# Side-chain substitutions in a nanobody designed against GABARAPL2

The target was gamma-aminobutyric acid receptor-associated protein-like 2 (GABARAPL2) from Percomorphaceae.

Target sequence: MKWMFKEDHSLEHRCVESAKIRNKYPDRVPVIVEKVSGSQIVDIDKRKYLVPSDITVAQFMWIIRKRIQLPSEKAIFLFVDKTVPQSSLTMGQLYDKEKDEDGFLYVAYSGENTFG

Starting nanobody, numbered sequentially rather than by an antibody scheme: EVQLVESGGGLVQPGGSLRLSCAASGFTISDHFMSWVRQAPGKGLEWIGRISIFGGLRYNPSLKSLVTISRDNSKNTLYLQMNSLRAEDTATYYCAKEKDLDEISDDSPLYDYWGQGTTVTVSS

Predicted starting complex, target first:
């Protein structure tokens, strides 16, 4: 998947930014959220989130649904490295397992149960 | 306009209890992470605890046995119950609204709105 955040920011800037965030807010993890290319679901208007490490993937999904104002009957799926993360993991656990080498966790979302 | 108004402070004897209220207007408290923070005279800010939009609670470990945070969504009000109060609990108590997760950055404060505070004095 092509991440617009990576297109807009050099690796050096992303590394510096994630390190500053982690240092200033050790109880939070920096997360990039972008729509899977070609998905029919509505685009999100904000892509960078500082997420409390103690909330679950399921709770974070709820935050994303609310942000895009997704009706309760519409499905949303989250993907990390092309796979669906366990919903009961905390975001801190997910971050520790799946963070990018730039220090951000990249989360894709789709209205379809397929990655791009 | 966003406002947070704390109340319920006052003079209390050691060992006593007090419930502080934080009435919110201009936003819905259940849509945001909300914190209680205190400042003793001449000291820095001390985080007390937080309620998430999911109702999950986190507390400063040093205060966990003394405090309970709750909210009443029908009154748009956050509460801090304090028990077994001690002289070192004398402080101004503030409620604060956290910025949304997409608005927090390394160069900005965590909270975008604060109340004026309510003062608690623990003295015999």
């Amino acid at each position: 998947m092509k991440w617009m955040f990576k297109e807009d920011h050099s690796l050096e800037h992303r590394c510096v930014e994630s390190a500053k965030i982690r240092n200033k807010y050790p109880d939070r993890v920096p997360v990039i959220v972008e729509k899977v290319s070609g998905s029919q679901i509505v685009d999100i208007d904000k892509r960078k989130y500082l997420v409390p490490s103690d909330i679950t993937v399921a709770q974070f999904m709820w935050i994303i649904r609310k942000r895009i104002q997704l009706p309760s009957e519409k499905a949303i799926f989250l993907f990390v490295d092309k796979t669906v993360p366990q919903s009961s993991l905390t975001m801190g656990q997910l971050y520790d397992k799946e963070k990018d080498e730039d220090g951000f966790l990249y989360v894709a979302y789709s209205g379809e149960n397929t990655f791009g | 306009e966003v406002q947070l108004v704390e109340s319920g402070g006052g003079l209390v004897q050691p060992g006593g209890s007090l419930r502080l209220s934080c009435a919110a207007s201009g936003f819905t408290i259940s849509d945001h992470f909300m914190s209680w923070v205190r400042q003793a005279p001449g000291k820095g800010l001390e985080w007390i605890g937080r309620i998430s939009i999911f109702g999950g609670l986190r507390y400063n470990p040093s205060l966990k046995s003394l405090v309970t945070i709750s909210r009443d969504n029908s009154k748009n009000t956050l509460y801090l119950q304090m028990n077994s109060l001690r002289a070192e609990d004398t402080a101004t108590y503030y409620c604060a609204k956290e910025k949304d997760l997409d608005e927090i950055s390394d160069d900005s404060p965590l909270y975008d709105y604060w109340g004026q505070g309510t003062t608690v004095t623990v003295s015999s």

All structures and binding outcomes described here were predicted by computation, and none came from an experiment.

Mutant 1. R58→H, in the nanobody's CDR2, was disfavored by the calculation. In the starting design, which served as the first parent, R58 lay against the target's D54 and formed a salt bridge with it. Histidine is shorter and usually uncharged, so it was probably a poorer partner for that acidic side chain. The mutant could not be placed reliably on the target, leaving its contacts unknown.

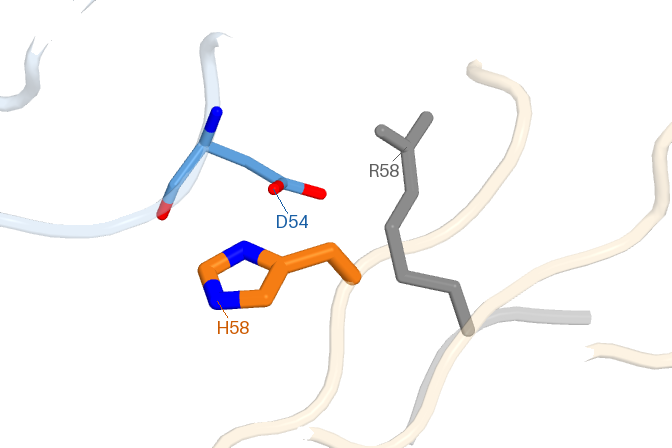
R58→H beside the target's D54, with the old side chain in gray, the new one in orange and the target in blue. Here and below, any dashes link polar atoms that lie close in one sampled model; a bond that most other predictions lack is treated as absent in the text.

Mutant 2. With L101→Y in CDR3, predicted affinity fell. The parent's leucine nestled among the target's Y49, V51, P52 and I63, while its backbone hydrogen-bonded to the backbone of target L50. No dependable structure emerged for the mutant complex, but a larger ring with a polar tip plausibly fitted this mostly nonpolar spot less well.

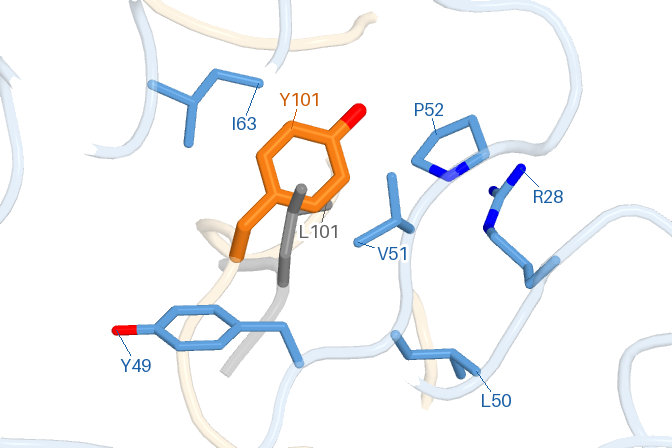
L101→Y among the target's R28, Y49, L50, V51, P52 and I63.

Mutant 3. D106→A in CDR3 was predicted to boost binding. Like the aspartate, alanine rested on the target's K20 and I21 and made a backbone hydrogen bond to K24. The differences appeared nearby: binder D107 gained a salt bridge with target K20, though it also approached the like-charged E17, and binder L110 gained a backbone hydrogen bond to target Y25. A small nonpolar side chain may have let the loop settle better against this helix. This mutant became the parent.

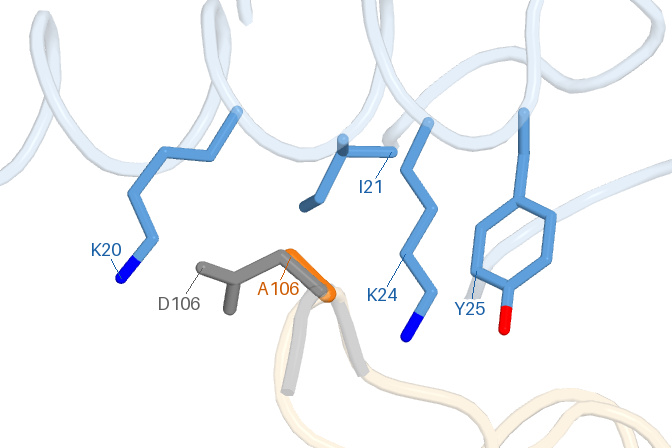
D106→A with the target's K20, I21, K24 and Y25.

Mutant 4. S108→N, further along CDR3, left predicted affinity about where it was. Both residues made backbone hydrogen bonds to the target's K24 and Y25, which may explain why the choice of side chain mattered little. Binder L110 lost its hydrogen bond to target Y25 at no evident cost. The parent kept its serine.

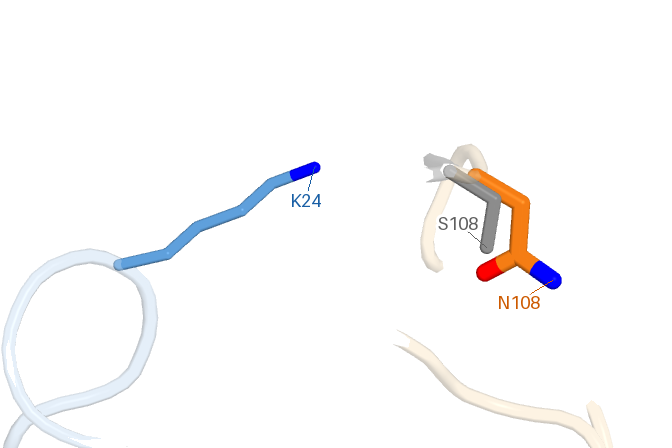
S108→N next to the target's K24.

Mutant 5. D100→Q in CDR3 was neither favored nor disfavored by the calculation. Neither the aspartate nor the glutamine held a consistent contact with the target, so the negative charge here seemed to contribute little. The substitution was not carried forward.

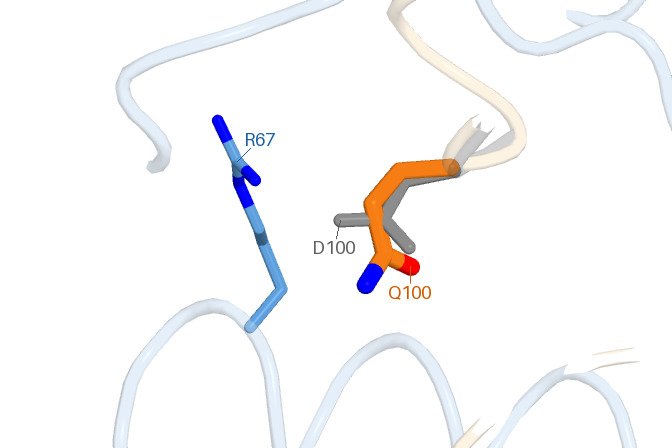
D100→Q, shown with the target's R67.

Mutant 6. F54→L in CDR2 made the nanobody less likely to bind, by the model. The phenylalanine lay across Q59, W62 and I63 on a target helix, whereas leucine reached only Q59 and W62. The neighboring binder residue I53 also lost touch with W62. New packing of binder F33 on target I63 and binder R50 on target P52 did not compensate, suggesting that the broad aromatic ring covered this helix better.

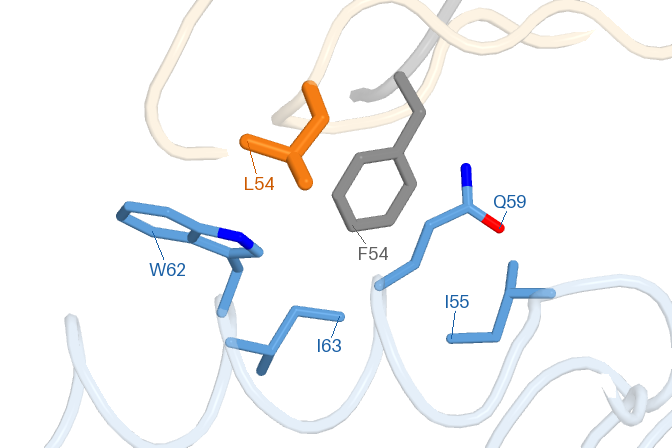
F54→L against the target's I55, Q59, W62 and I63.

Mutant 7. F54→T sent predicted affinity down sharply. The model gave no trustworthy arrangement of the complex to compare with the parent's packing on target Q59, W62 and I63. Threonine is smaller and more polar than leucine, and the order of phenylalanine, then leucine, then threonine was consistent with a need for ample hydrophobic surface. F54 stayed.

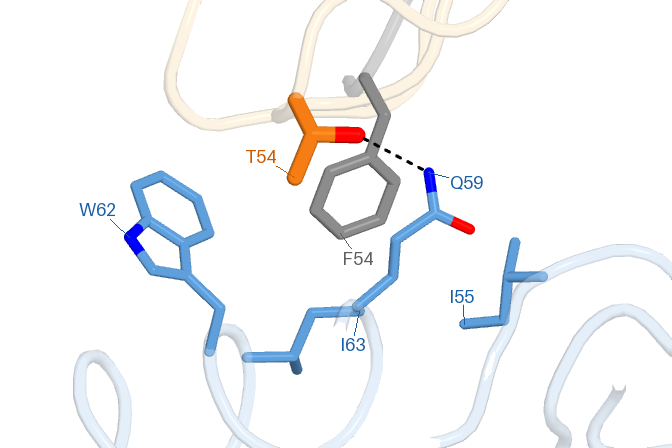
F54→T with the target's I55, Q59, W62 and I63.

Mutant 8. S105→L in CDR3 was strongly disfavored by the calculation. Serine only grazed the target's K24, Y25 and L50, and leucine only grazed K24 and Y25, so the direct contacts explained little. Further along the loop, however, binder D107 lost its salt bridge with target K20, and binder L110 lost its hydrogen bond to Y25. The bulkier side chain may have disturbed the shape of CDR3.

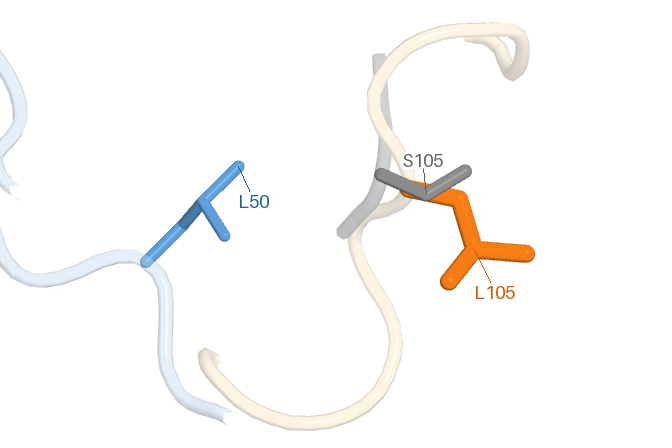
S105→L near the target's L50.

Mutant 9. D102→L in CDR3 was predicted to diminish binding. The aspartate had packed against the target's K46 and Y49 and formed a salt bridge with R67, while leucine merely brushed K48, Y49 and L50. Binder E103 gained packing and a backbone hydrogen bond with target K48, but binder L101 lost its backbone bond to L50, and binder I104 and A106 slipped off target Y25 and I21, respectively. A purely nonpolar residue probably suited these basic surroundings poorly and shifted the loop.

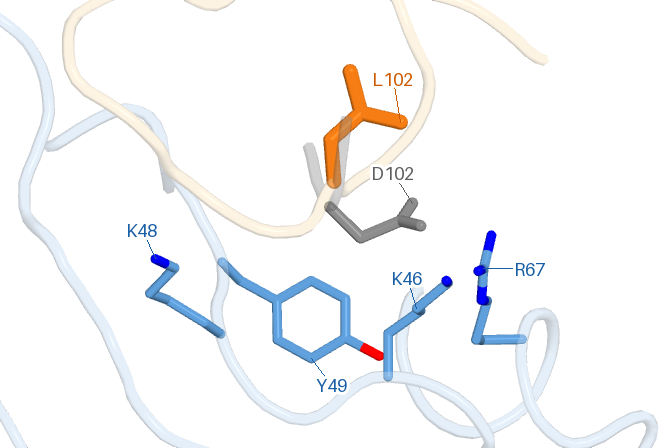
D102→L among the target's K46, K48, Y49 and R67.

Mutant 10. R58→H, this time in the parent carrying A106, again lowered predicted affinity. In this parent the arginine leaned on target D54 and made its salt bridge with target D27. Histidine kept the packing and hydrogen-bonded to D54, while binder R50 took over the bridge to D27. Together with the first mutant, this suggested that a long, positive side chain at 58 better matched these acidic residues.

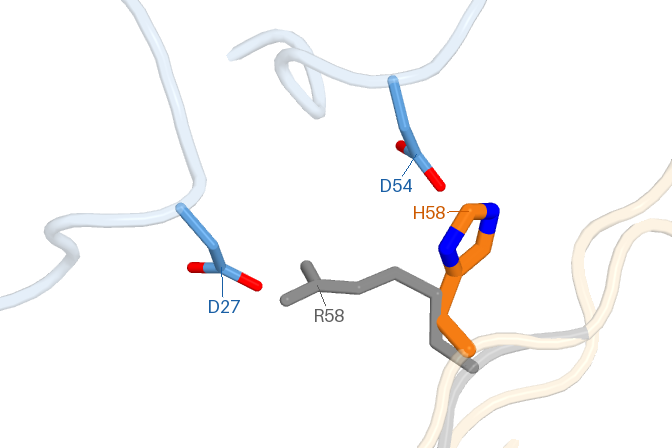
R58→H with the target's D27 and D54.

Mutant 11. After F33→R in CDR1, the nanobody was far less likely to bind, by the model. The parent's ring sat on the target's P52 and I55, both nonpolar. Arginine would bring a charge that is costly to bury there, close to the target's own R28. That explanation remained an inference, since the mutant's binding geometry was too uncertain to read.

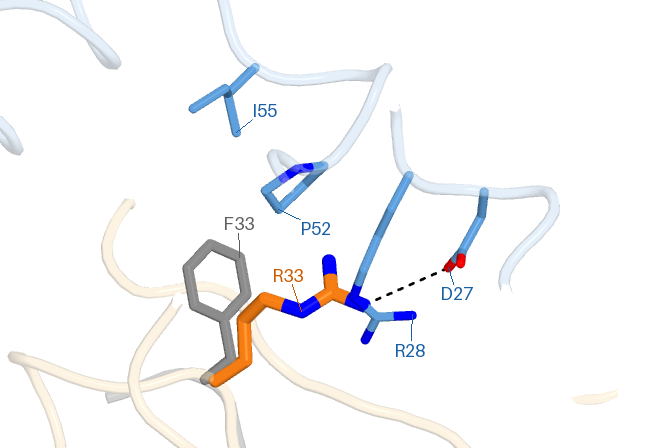
F33→R near the target's D27, R28, P52 and I55.

Mutant 12. I53→N in CDR2 was predicted to diminish binding greatly. Isoleucine had joined binder F54 in covering the target's W62 and I63. Asparagine is of similar size, but its amide needs hydrogen-bond partners that this greasy surface was unlikely to supply. The calculation did not settle on a convincing complex for the mutant.

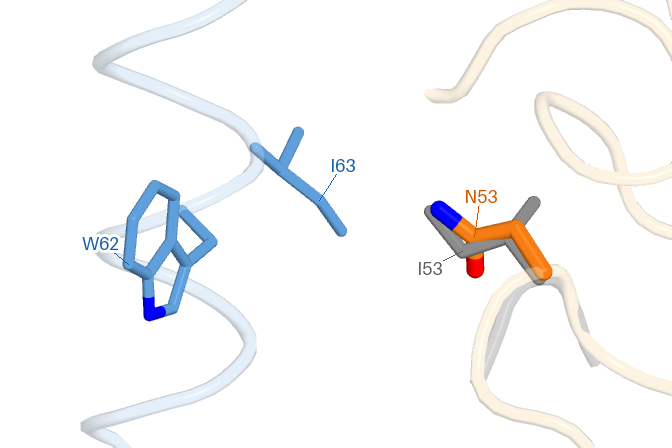
I53→N beside the target's W62 and I63.

Mutant 13. With S105→V in CDR3, predicted affinity fell. Of the serine's glancing contacts with target K24, Y25 and L50, valine retained only the one with Y25. Binder D107 moved away from the like-charged target E17, which would hardly be expected to hurt, so the contacts gave no clear cause. Valine cost less than leucine had, hinting that the penalty at 105 grew with hydrophobic bulk.

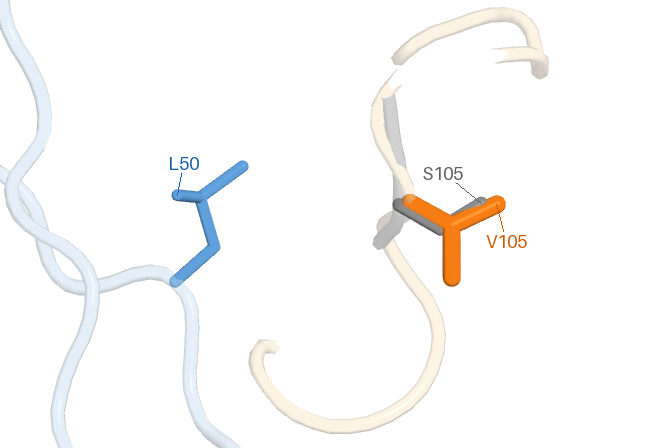
S105→V, shown with the target's L50.

Mutant 14. A106→W in CDR3 was heavily disfavored by the calculation. Tryptophan spread over the target's E17, I21, K48, L50 and F104, but gave up alanine's contact with K20 and its backbone hydrogen bond to K24. Elsewhere, binder L101 and S108 lost their backbone bonds to target L50 and K24, respectively, and binder I104 came off target Y25. The large ring apparently found its place at the expense of the rest of the loop.

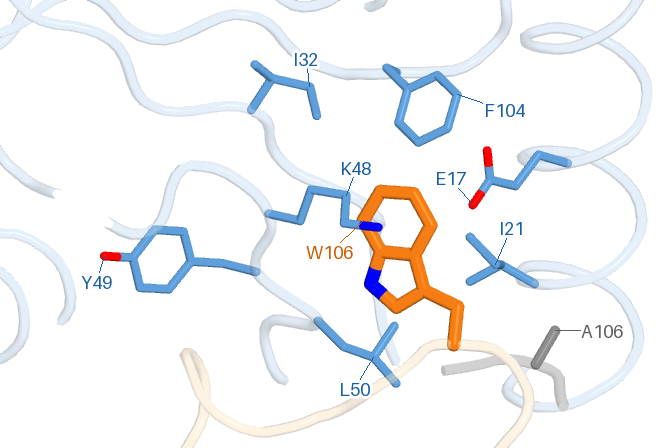
A106→W among the target's E17, I21, I32, K48, Y49, L50 and F104.

Mutant 15. I29→L in CDR1 left the nanobody about as likely to bind, by the model. Neither isomer engaged the target in any lasting way, so a conservative swap had little to alter at the interface. The parent retained I29.

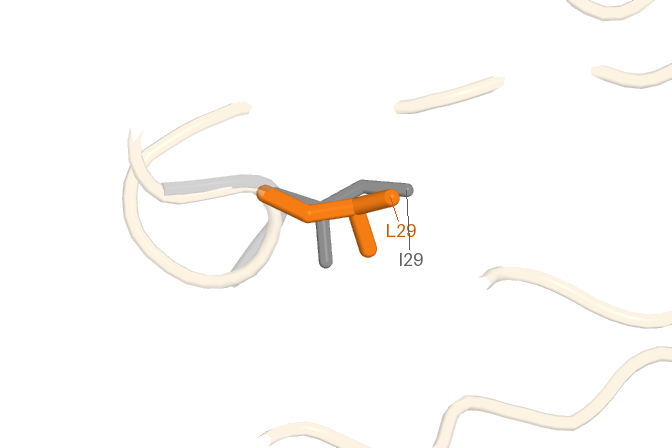
I29→L, with no target residue close enough to be drawn.

Mutant 16. With I104→L in CDR3, predicted affinity rose. Leucine preserved the isoleucine's packing on target Y25 and L50 and also reached R28. Binder L101 lost its contact with target I63, and binder D107 no longer sat near the like-charged target E17. Leucine branches one carbon further from the backbone, which may have fitted this surface better. This mutant, carrying L104 and A106, became the parent.

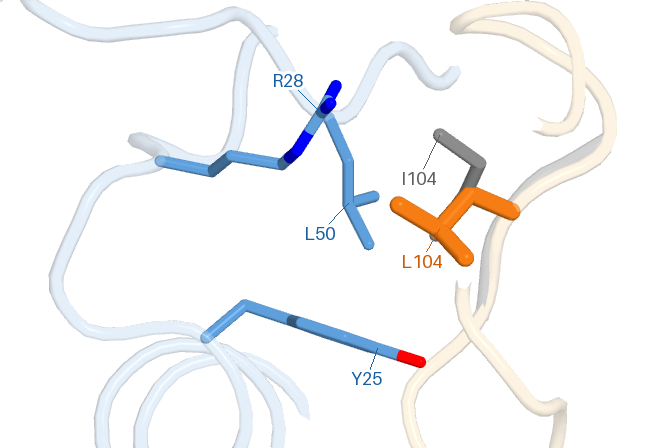
I104→L against the target's Y25, R28 and L50.

Mutant 17. D102→H in CDR3 was favored by the calculation. Histidine stayed against the target's K46 and Y49, and in place of the salt bridge it both packed against R67 and hydrogen-bonded to it. A negative charge was evidently not required here. The ring seemed to offer extra contact surface along with the polarity that leucine had lacked. H102 was carried forward into the new parent.

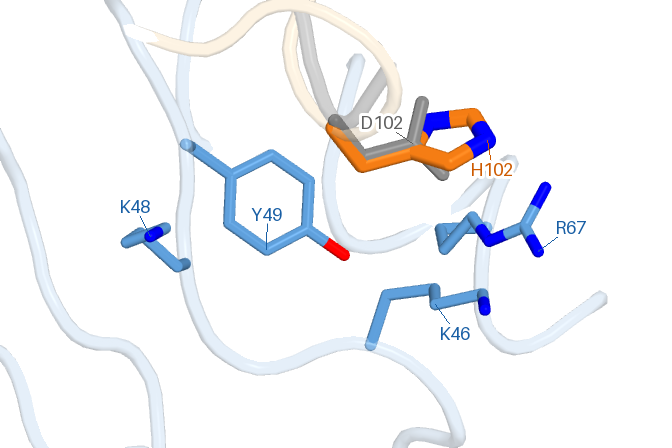
D102→H with the target's K46, K48, Y49 and R67.

Mutant 18. H102→Q made no appreciable difference to predicted affinity. Glutamine lay against the same target residues, K46, Y49 and R67, without the hydrogen bond to R67, while binder F54 picked up a contact with target I55. That hydrogen bond may therefore have mattered less than having a polar side chain long enough to pack along R67. The parent kept histidine.

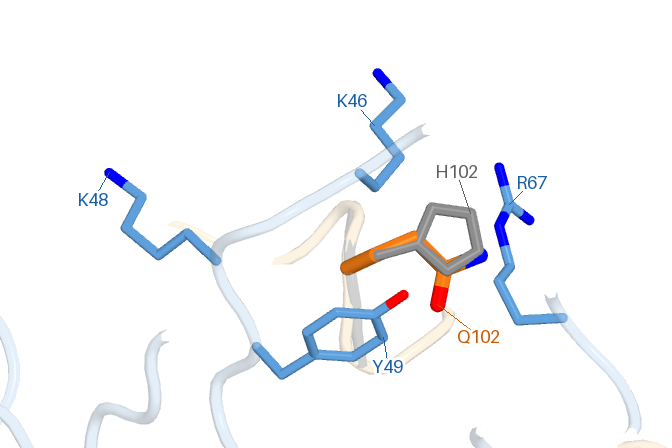
H102→Q among the target's K46, K48, Y49 and R67.

The best design overall was mutant 17, which differed from the start by D102→H/I104→L/D106→A, all in CDR3. By the model it was far more likely to bind than the starting nanobody, and its interface was predicted with moderate confidence.

Final sequence: EVQLVESGGGLVQPGGSLRLSCAASGFTISDHFMSWVRQAPGKGLEWIGRISIFGGLRYNPSLKSLVTISRDNSKNTLYLQMNSLRAEDTATYYCAKEKDLHELSADSPLYDYWGQGTTVTVSS

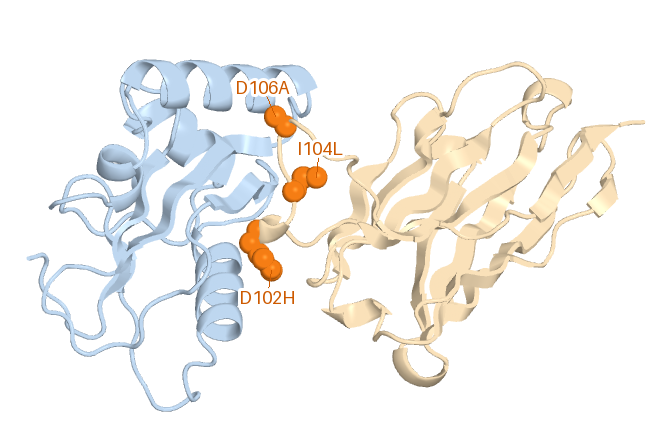
The whole final complex, with the target in pale blue, the nanobody in pale orange and the side chains from D102→H/I104→L/D106→A as orange spheres.

For this target, the predictions favored a binder with a hydrophobic center: F33 on the target's P52 and I55, I53 and F54 on the helix bearing W62 and I63, and L101 along the strand from L50 to P52. Polar or charged replacements at binder positions 33, 53 and 54 were very costly, and even leucine at 54 or tyrosine at 101 was disfavored. Salt bridges accompanied this packing, joining binder R50 and R58 to target D54, binder D31 to target K66, and binder E98 to target R28. Of these binder residues only R58 was varied, and arginine was preferred to histidine.

Along the rest of CDR3, the calculation favored histidine or glutamine at 102 against the target's K46, Y49 and R67, leucine at 104 against Y25, R28 and L50, and small residues next, serine at 105 and alanine at 106. The substitutions tried at binder positions 29, 100 and 108 made little difference. The predictions argued against leucine at 102, hydrophobic bulk at 105 and a large ring at 106. Such changes tended to cost the loop its backbone hydrogen bonds to the target's L50, K24 or Y25, and new contacts did not make up the loss in predicted affinity.